Editing a minibinder against an XRE family transcriptional regulator

The starting design is a 65-residue minibinder that lays a strand alongside a strand of its target, an XRE family transcriptional regulator, and rests a helix against a neighbouring surface. Everything said here about structures and binding comes from computational prediction, not measurement.

Target: MPYAFEGGICTDPVEGAIEITEAQYSEALAAIDDGKAVTIAGGFGIVTPIPPEEGGSANTDALTMPITRRQLRLTLVRNGIALASVETAIAAMPDGLAKEEAQIEWADASTFSRNHPTLLLIAAALGLTEAQVDAMWREAVTA

Starting design: SSKFSLLEIILAAYVYFYKNPNKKSFKLGDSEYTFSPEKIEFMRKFFPYLPDELIEEAKKILKNN

The two are predicted to dock like this:
Amino acid sequence: MPYAFEGGICTDPVEGAIEITEAQYSEALAAIDDGKAVTIAGGFGIVTPIPPEEGGSANTDALTMPITRRQLRLTLVRNGIALASVETAIAAMPDGLAKEEAQIEWADASTFSRNHPTLLLIAAALGLTEAQVDAMWREAVTA
Amino acid sequence: SSKFSLLEIILAAYVYFYKNPNKKSFKLGDSEYTFSPEKIEFMRKFFPYLPDELIEEAKKILKNN
């Protein structure tokens, strides 16, 4: 029994994945071979990825604005990302100054820039694309 | 639910797709995971910035499964 998650498909259940039919699984495999992406926003779907240049309007106004710690946490939760998952990613870092700084920034920073090192690490650890982070940032600046 | 968390699966994918150009899927035990090309491209781009501890955990997951 196959499943879909944002950006992919799998053969076993995973937290956050939805159950799909065998026909949908085959459809997703063919679409991936054709360079397309899997989405589960609003149910199972296939989308053409947004090129970096097409995301340019997303990069100018909202992406230059810092967000507050409150806005960051609200947006993560609203997008189904548990705050504990973020804490786990930071806790898995090698012991040392970088880990301690990430823990401090996550807990205590008043604001975050779009390119904040701690956020880049979290996005990488959670497998988020640049387009996904940009979309979440647009949401966060108005939260 | 799964033997692995979503985070563990994503970390394993980072290592696997960095080591295996032109692949789009990998297995952990009997479970198969297939990723969209744009996520794989992002993973390859960001792989050099992952902390060594995360990479080593992902390698253990792949080796033992």

Residues are the binder's unless marked as the target's. The backbones of E32, T34 and S36 hydrogen-bond to those of target T11, I9 and G7. Y33 and F35 lie against target C10 and F5, and K24 forms a salt bridge with target D33. The first helix touches target V14, while F42 and F46 of the second reach target E130, L120 and A124. Each trial edits the best design so far, called the parent.

1. Would S36Y and F46Y make a stronger or weaker binder? Prediction: much weaker. At the strand's end, Y36 keeps the backbone pairing but loses serine's hydrogen bonds to the backbone of target G7 and V38. Y46 leaves target L120 and A124, and the pose shifts. A ring may be too bulky at 36, though neither edit is tested alone. The parent stays.

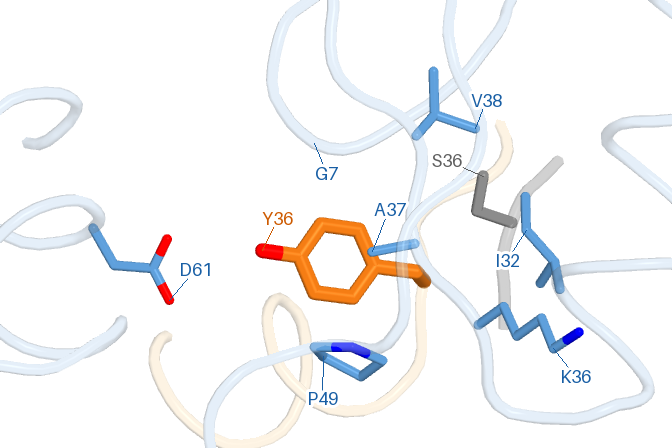
S36Y near target G7, A37 and V38, with the old side chain gray, the new one orange and target residues blue. Each close-up shows one of several predicted models, with close polar atoms joined by dashes; the text follows the consensus of the predictions, so the two can differ.

2. Are S31N and P37K beneficial for engaging the target? Prediction: yes. On the strand, N31 hydrogen-bonds to target T11 where serine bonded to target D12, and S2 and Y33 gain bonds to that aspartate. K37 only grazes target I32, giving up proline's packing, so the richer polar network is the likelier cause. Both edits carry forward.

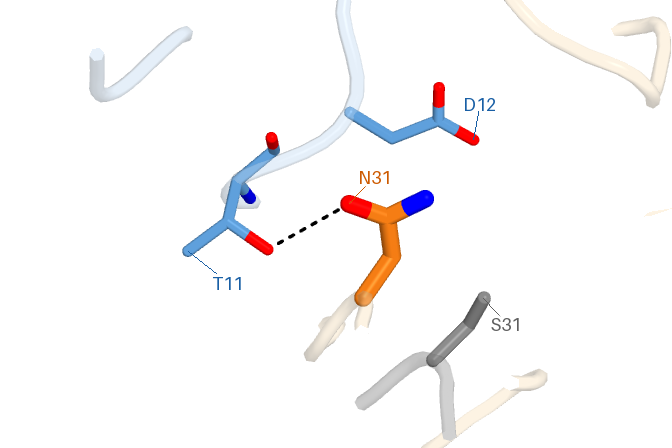
S31N beside target T11 and D12.

3. What outcome is expected from S5I, Y14E, S36W and E38Y? Prediction: binding is probably greatly impaired. I5 reaches target A92, E14 loses a faint touch on target A124, and Y38 trades target T129 for target P52. W36 spreads over target E6 to G8, I32, A37 and V38 but sheds serine's hydrogen bonds. Wider contact need not mean a better fit. The parent stays.

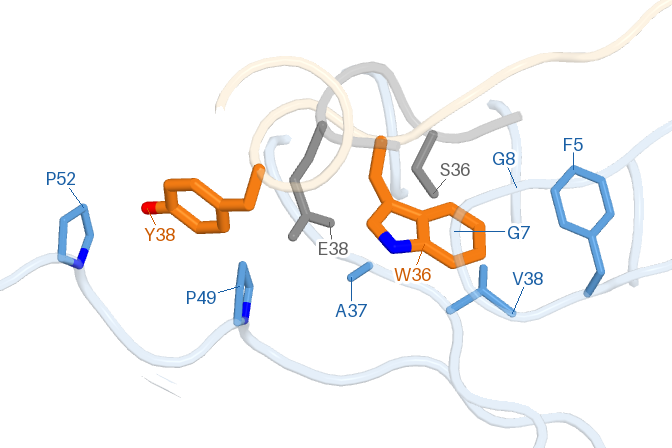
S36W and E38Y near target G7, V38, P49 and P52.

4. Do F35A, S36A, E38Y and L50A give tighter, looser or the same binding? Prediction: far looser, with no reliable placement on the target. The edits remove the ring lying against target F5 and the hydroxyl bonded to target G7 and V38, and alter side chains near target P49 and A124. Losing the strand's aromatic support is one plausible cause. The parent stays.

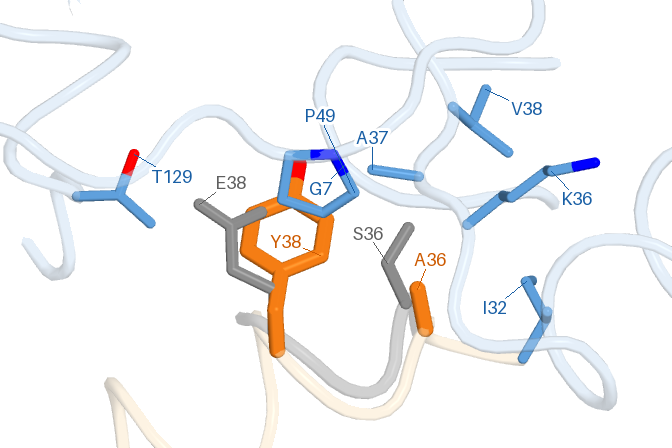
S36A and E38Y near target G7, V38 and P49, with the variant laid onto the earlier pose.

5. Is it true that Y33H and T34L would impair recognition? Prediction: true, severely, and the binder finds no dependable pose. In the parent, Y33 covers target C10 and bonds to target D12, while T34 lies against target I9 and L29. Histidine has a shorter reach, and leucine lacks the beta-branching that favors strands, so either could unsettle the pairing. The parent stays.

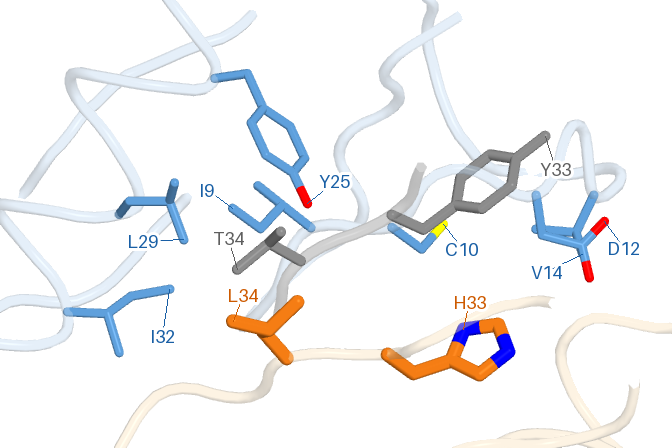
T34L and Y33H near target I9, C10, D12 and L29.

6. Would L7I, T34I, K39Q and F46Y strengthen or weaken binding? Prediction: strengthen it. In the first helix, I7 settles among target A89, A92, M93, L121 and A125, where leucine had no lasting contact. I34 keeps threonine's contacts with a more hydrophobic side chain. Q39 adds bonds to the backbone of target G127 and L128, and Y46, replacing a now idle phenylalanine, bonds to target R114 and E130. F46Y also featured in trial 1, so its value may depend on its company. All four carry forward, sharing the credit.

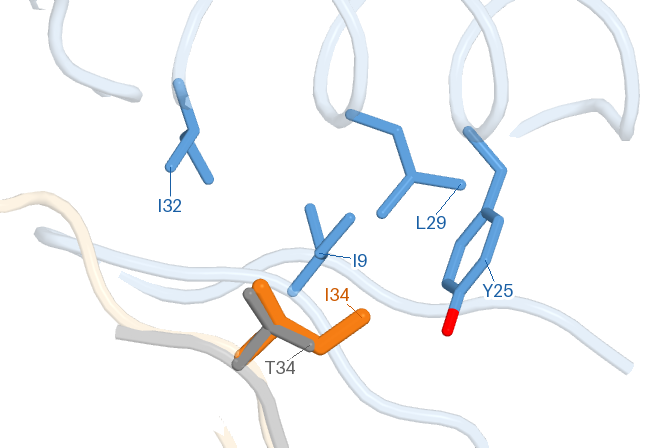
T34I near target I9 and L29, with the old binder laid onto the new pose.

7. Can S36G and E53S be regarded as beneficial? Prediction: yes. G36 keeps the backbone bond to target G7 but gives up serine's side-chain bonds. In the third helix, S53 still touches target A98 but loses glutamate's backbone bonds there and at target L97. L50 gains target P117. These mostly lost contacts do not explain the gain, though glycine may ease the turn from strand to helix. Both edits carry forward.

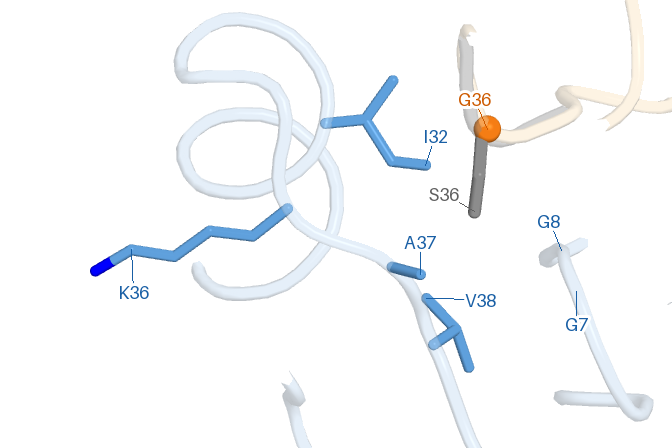
S36G beside target G7, A37 and V38.

8. How should I9V, Y14M, I34V and S53E compare with the parent? Prediction: probably about the same. V9 and M14 loosen the first helix's contact with target V14, L121 and A124, and M14 loses tyrosine's bond to the backbone of target L120. V34 preserves isoleucine's contacts, while E53 regains its bonds to target L97 and A98. Gains and losses may cancel. The parent stays.

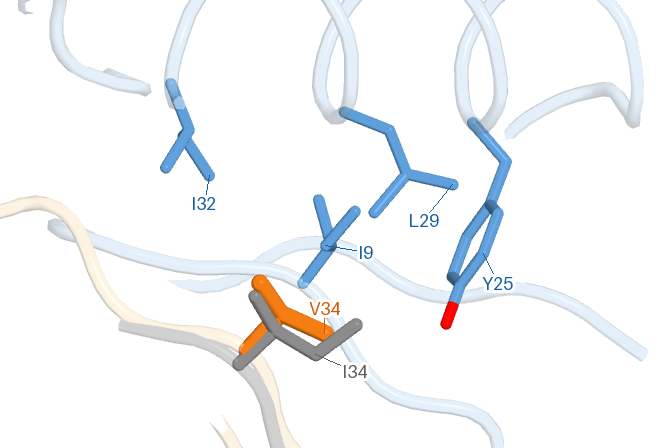
I34V near target I9 and L29.

9. What is the verdict on I7F, K24R, F35S and M43P: tighter, looser or the same? Prediction: much looser, with no trustworthy pose. Phenylalanine may crowd the site I7 fills by target M93 and L121, serine removes the ring against target F5, and proline probably disrupts the second helix. R24 retains the charge that paired with target D33. Blame cannot be apportioned, and the parent stays.

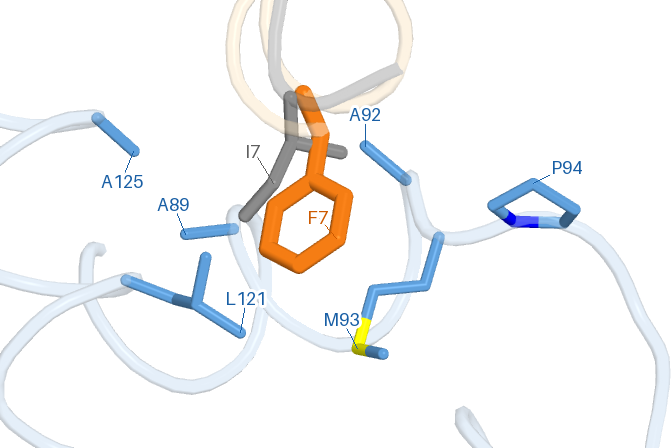
I7F near target A92, M93 and L121.

10. True or false: F4V, Y33L, I34F and F42I would impair recognition? Prediction: true, and greatly. V4 gains a backbone bond to target E15, and F34 keeps the strand contacts. However, L33 loses target D12, and I42 abandons target L120, A123, A124, E130 and V133 for target T64. That suggests the second helix has lost an anchor. The parent stays.

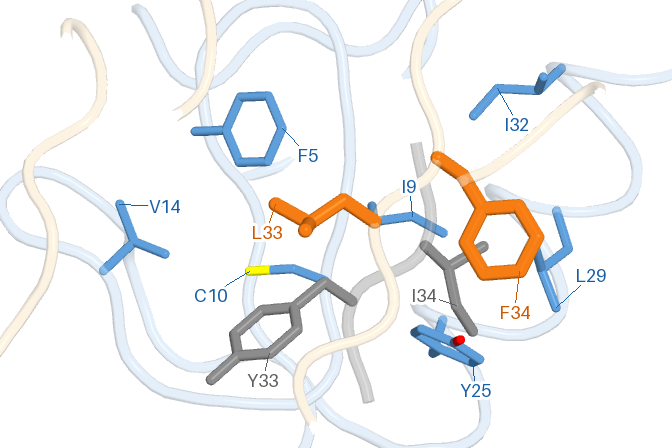
I34F and Y33L near target F5, I9, C10 and L29.

11. With G36S and E38Q, is the binder stronger or weaker? Prediction: weaker. S36 recovers its bonds to target G7 and V38, and Q38 adds one to the backbone of target G35, while Q39 loses its bond to target G127. Extra hydrogen bonds bring no benefit here. Together with trial 7, this hints that glycine suits position 36, although neither trial isolates it. The parent stays.

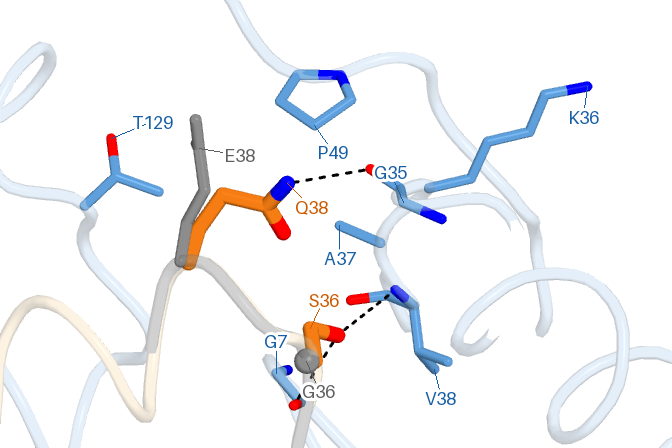
G36S and E38Q near target G7, G35, V38 and P49.

12. Do N31D and E57D benefit engagement? Prediction: no, they make little difference. D31 keeps the bond to target T11 despite bringing a like charge near target D12, and the shorter D57 still touches target P94. Solvent may soften the repulsion. The parent stays.

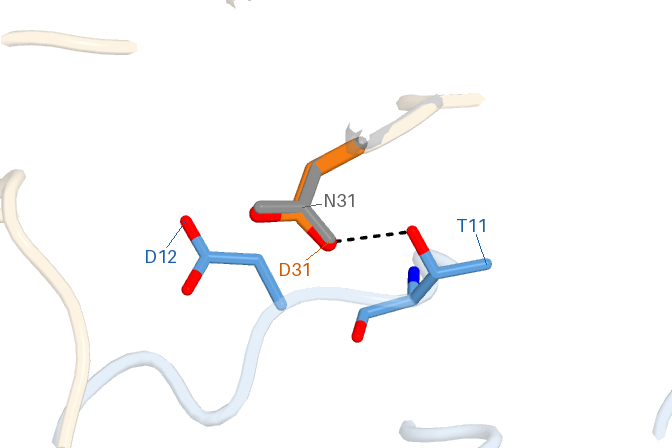
N31D beside target T11 and D12.

13. Where are L6S and I34L expected to leave binding? Prediction: probably far below the parent's. S6 exchanges hydrophobic contact with target F5 for a bond to the backbone of target E15. L34 stays paired with target I9 but loses target L29, and K37 lets go of target D33. Thinner packing on both faces of the strand could explain the drop. The parent stays.

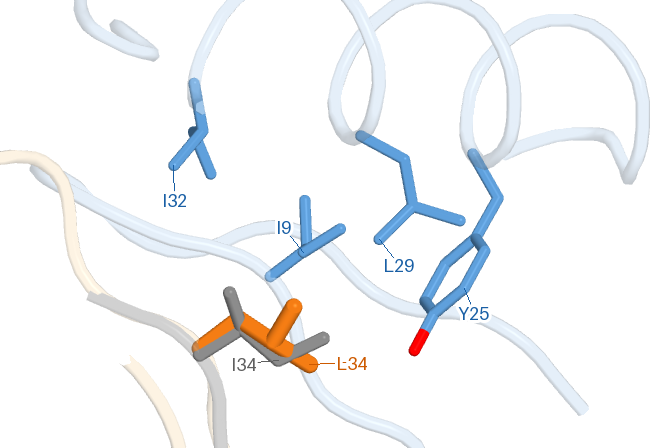
I34L near target I9 and L29.

14. Is binding tighter, looser or unchanged with L6F, F42W, K45R and Y49S? Prediction: looser. F6 adds target V14 and A125, and R45 preserves the salt bridge to target E130. W42 gains target L128 but loses target L120 and V133. S49 still bonds to target N115 but, like Y14, loses target L120. Uncovering that leucine may be the cost. The parent stays.

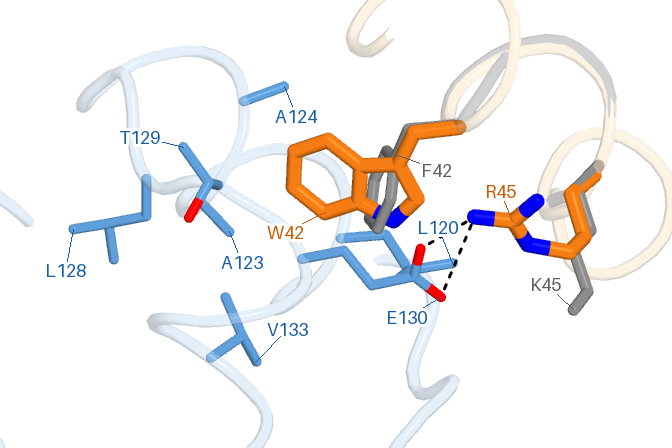
F42W and K45R near target L120, A124, E130 and V133.

15. Would it be true to say E32A and Q39G impair recognition? Prediction: true, heavily, leaving the binder's placement uncertain. Glycine removes the amide bonded to target G127 and may destabilize the second helix. E32 pairs with target T11 through its backbone, which alanine retains, so the contacts reveal less about that edit. The parent stays.

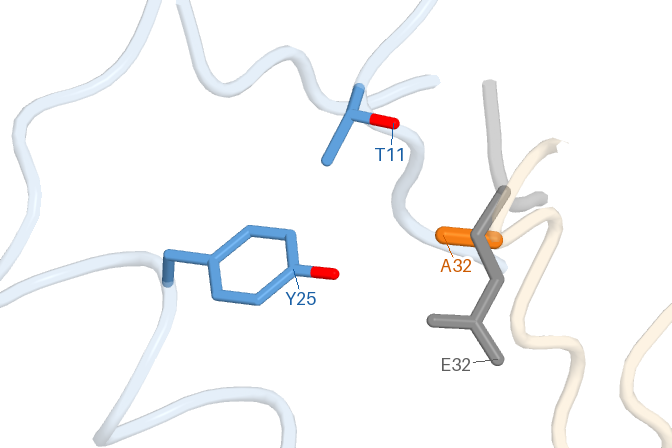
E32A near target T11 and Y25.

16. Do L6A, K24A, Q39F and F42L yield a stronger or weaker binder? Prediction: far weaker. A6 loses target F5, A24 forfeits the salt bridge to target D33, and F39 cannot bond to target G127. L42 leaves its hydrophobic patch for target D61 as the pose shifts. Several supports vanish together, so none can be singled out. The parent stays.

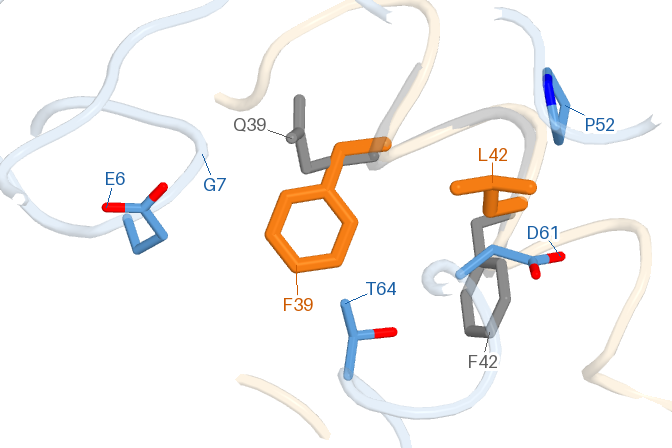
F42L and Q39F near target G7, D61 and T64, with the old binder laid onto the new pose.

17. Are S1T, Y33M, F35I and P51D helpful to engagement? Prediction: no, strongly detrimental. T1 skims target P13 as serine did, and I35 still meets target F5. M33 keeps target C10 but loses the bond to target D12. D51 leaves target P117 and brings a like charge near target E101. Lost polar anchoring and repulsion may both contribute. The parent stays.

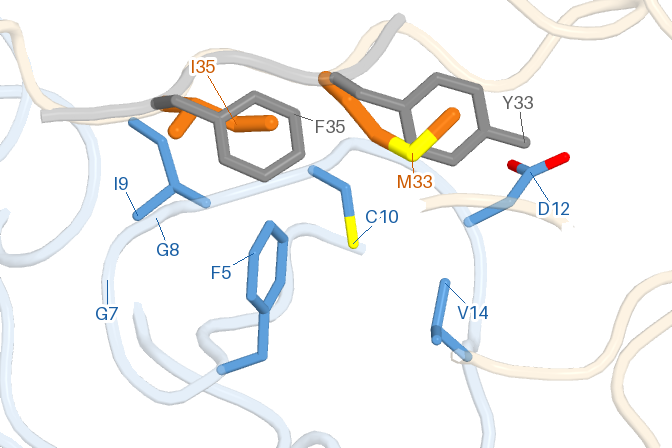
Y33M and F35I near target F5, C10 and D12.

18. What should I7L, G36S, K37P and Q39K do to binding? Prediction: probably impair it greatly. Each restores a starting residue. L7 keeps target M93 and L121, but it and S5 lose target A92. S36 regains its bonds, P37 trades target D33 for target I32 and G35, and K39 no longer bonds to target G127. This supports the replaced residues as a group. The parent stays.

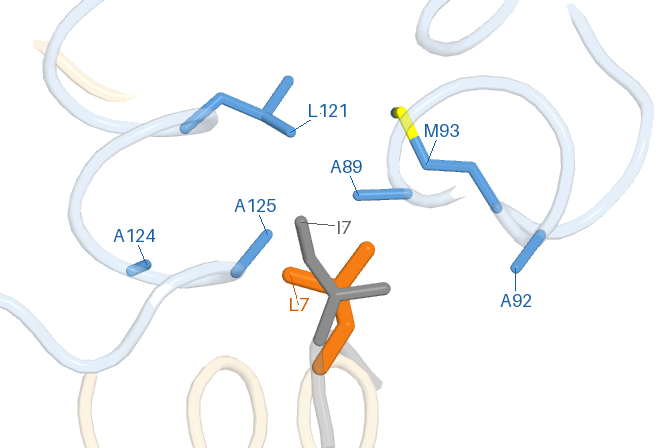
I7L near target A92, M93 and L121.

The best design is the one from trial 7, carrying L7I, S31N, T34I, S36G, P37K, K39Q, F46Y and E53S. It is predicted to bind far better than the start, with a confidently modelled interface.

Final design: SSKFSLIEIILAAYVYFYKNPNKKSFKLGDNEYIFGKEQIEFMRKYFPYLPDSLIEEAKKILKNN

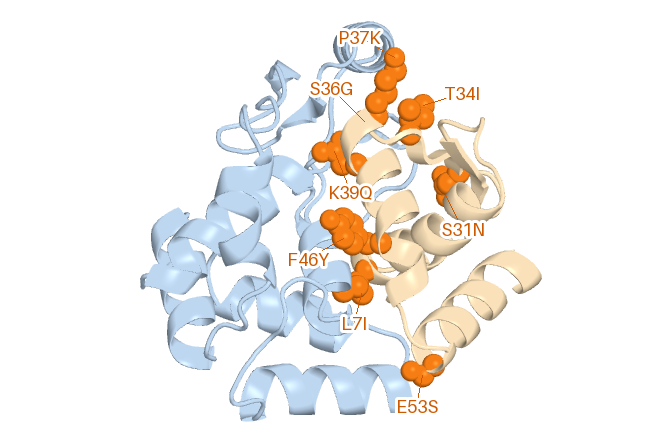
The final complex, with the target pale blue, the binder pale orange and side chains that differ from the start as orange spheres.

What does this target want? The predictions favor a strand paired with target G7, I9 and T11, with tyrosine at 33 to reach target D12, a beta-branched residue such as isoleucine or valine at 34, phenylalanine at 35 against target F5, and glycine at 36.

They also favor hydrophobic cover for the target's helices, from I7 by target M93 and L121 and from F42 by target L120 and A124. Polar support comes from Q39 bonding to the backbone of target G127, Y46 bonding to target R114 and E130, and salt bridges from K24 and K45.

Positions 31 and 57 appear to tolerate conservative swaps. The predictions discourage bulky rings at 36, shrinking L6, and replacing Y33, F35, Q39 or F42. Since every trial combines edits, these preferences are inferences from recurring patterns.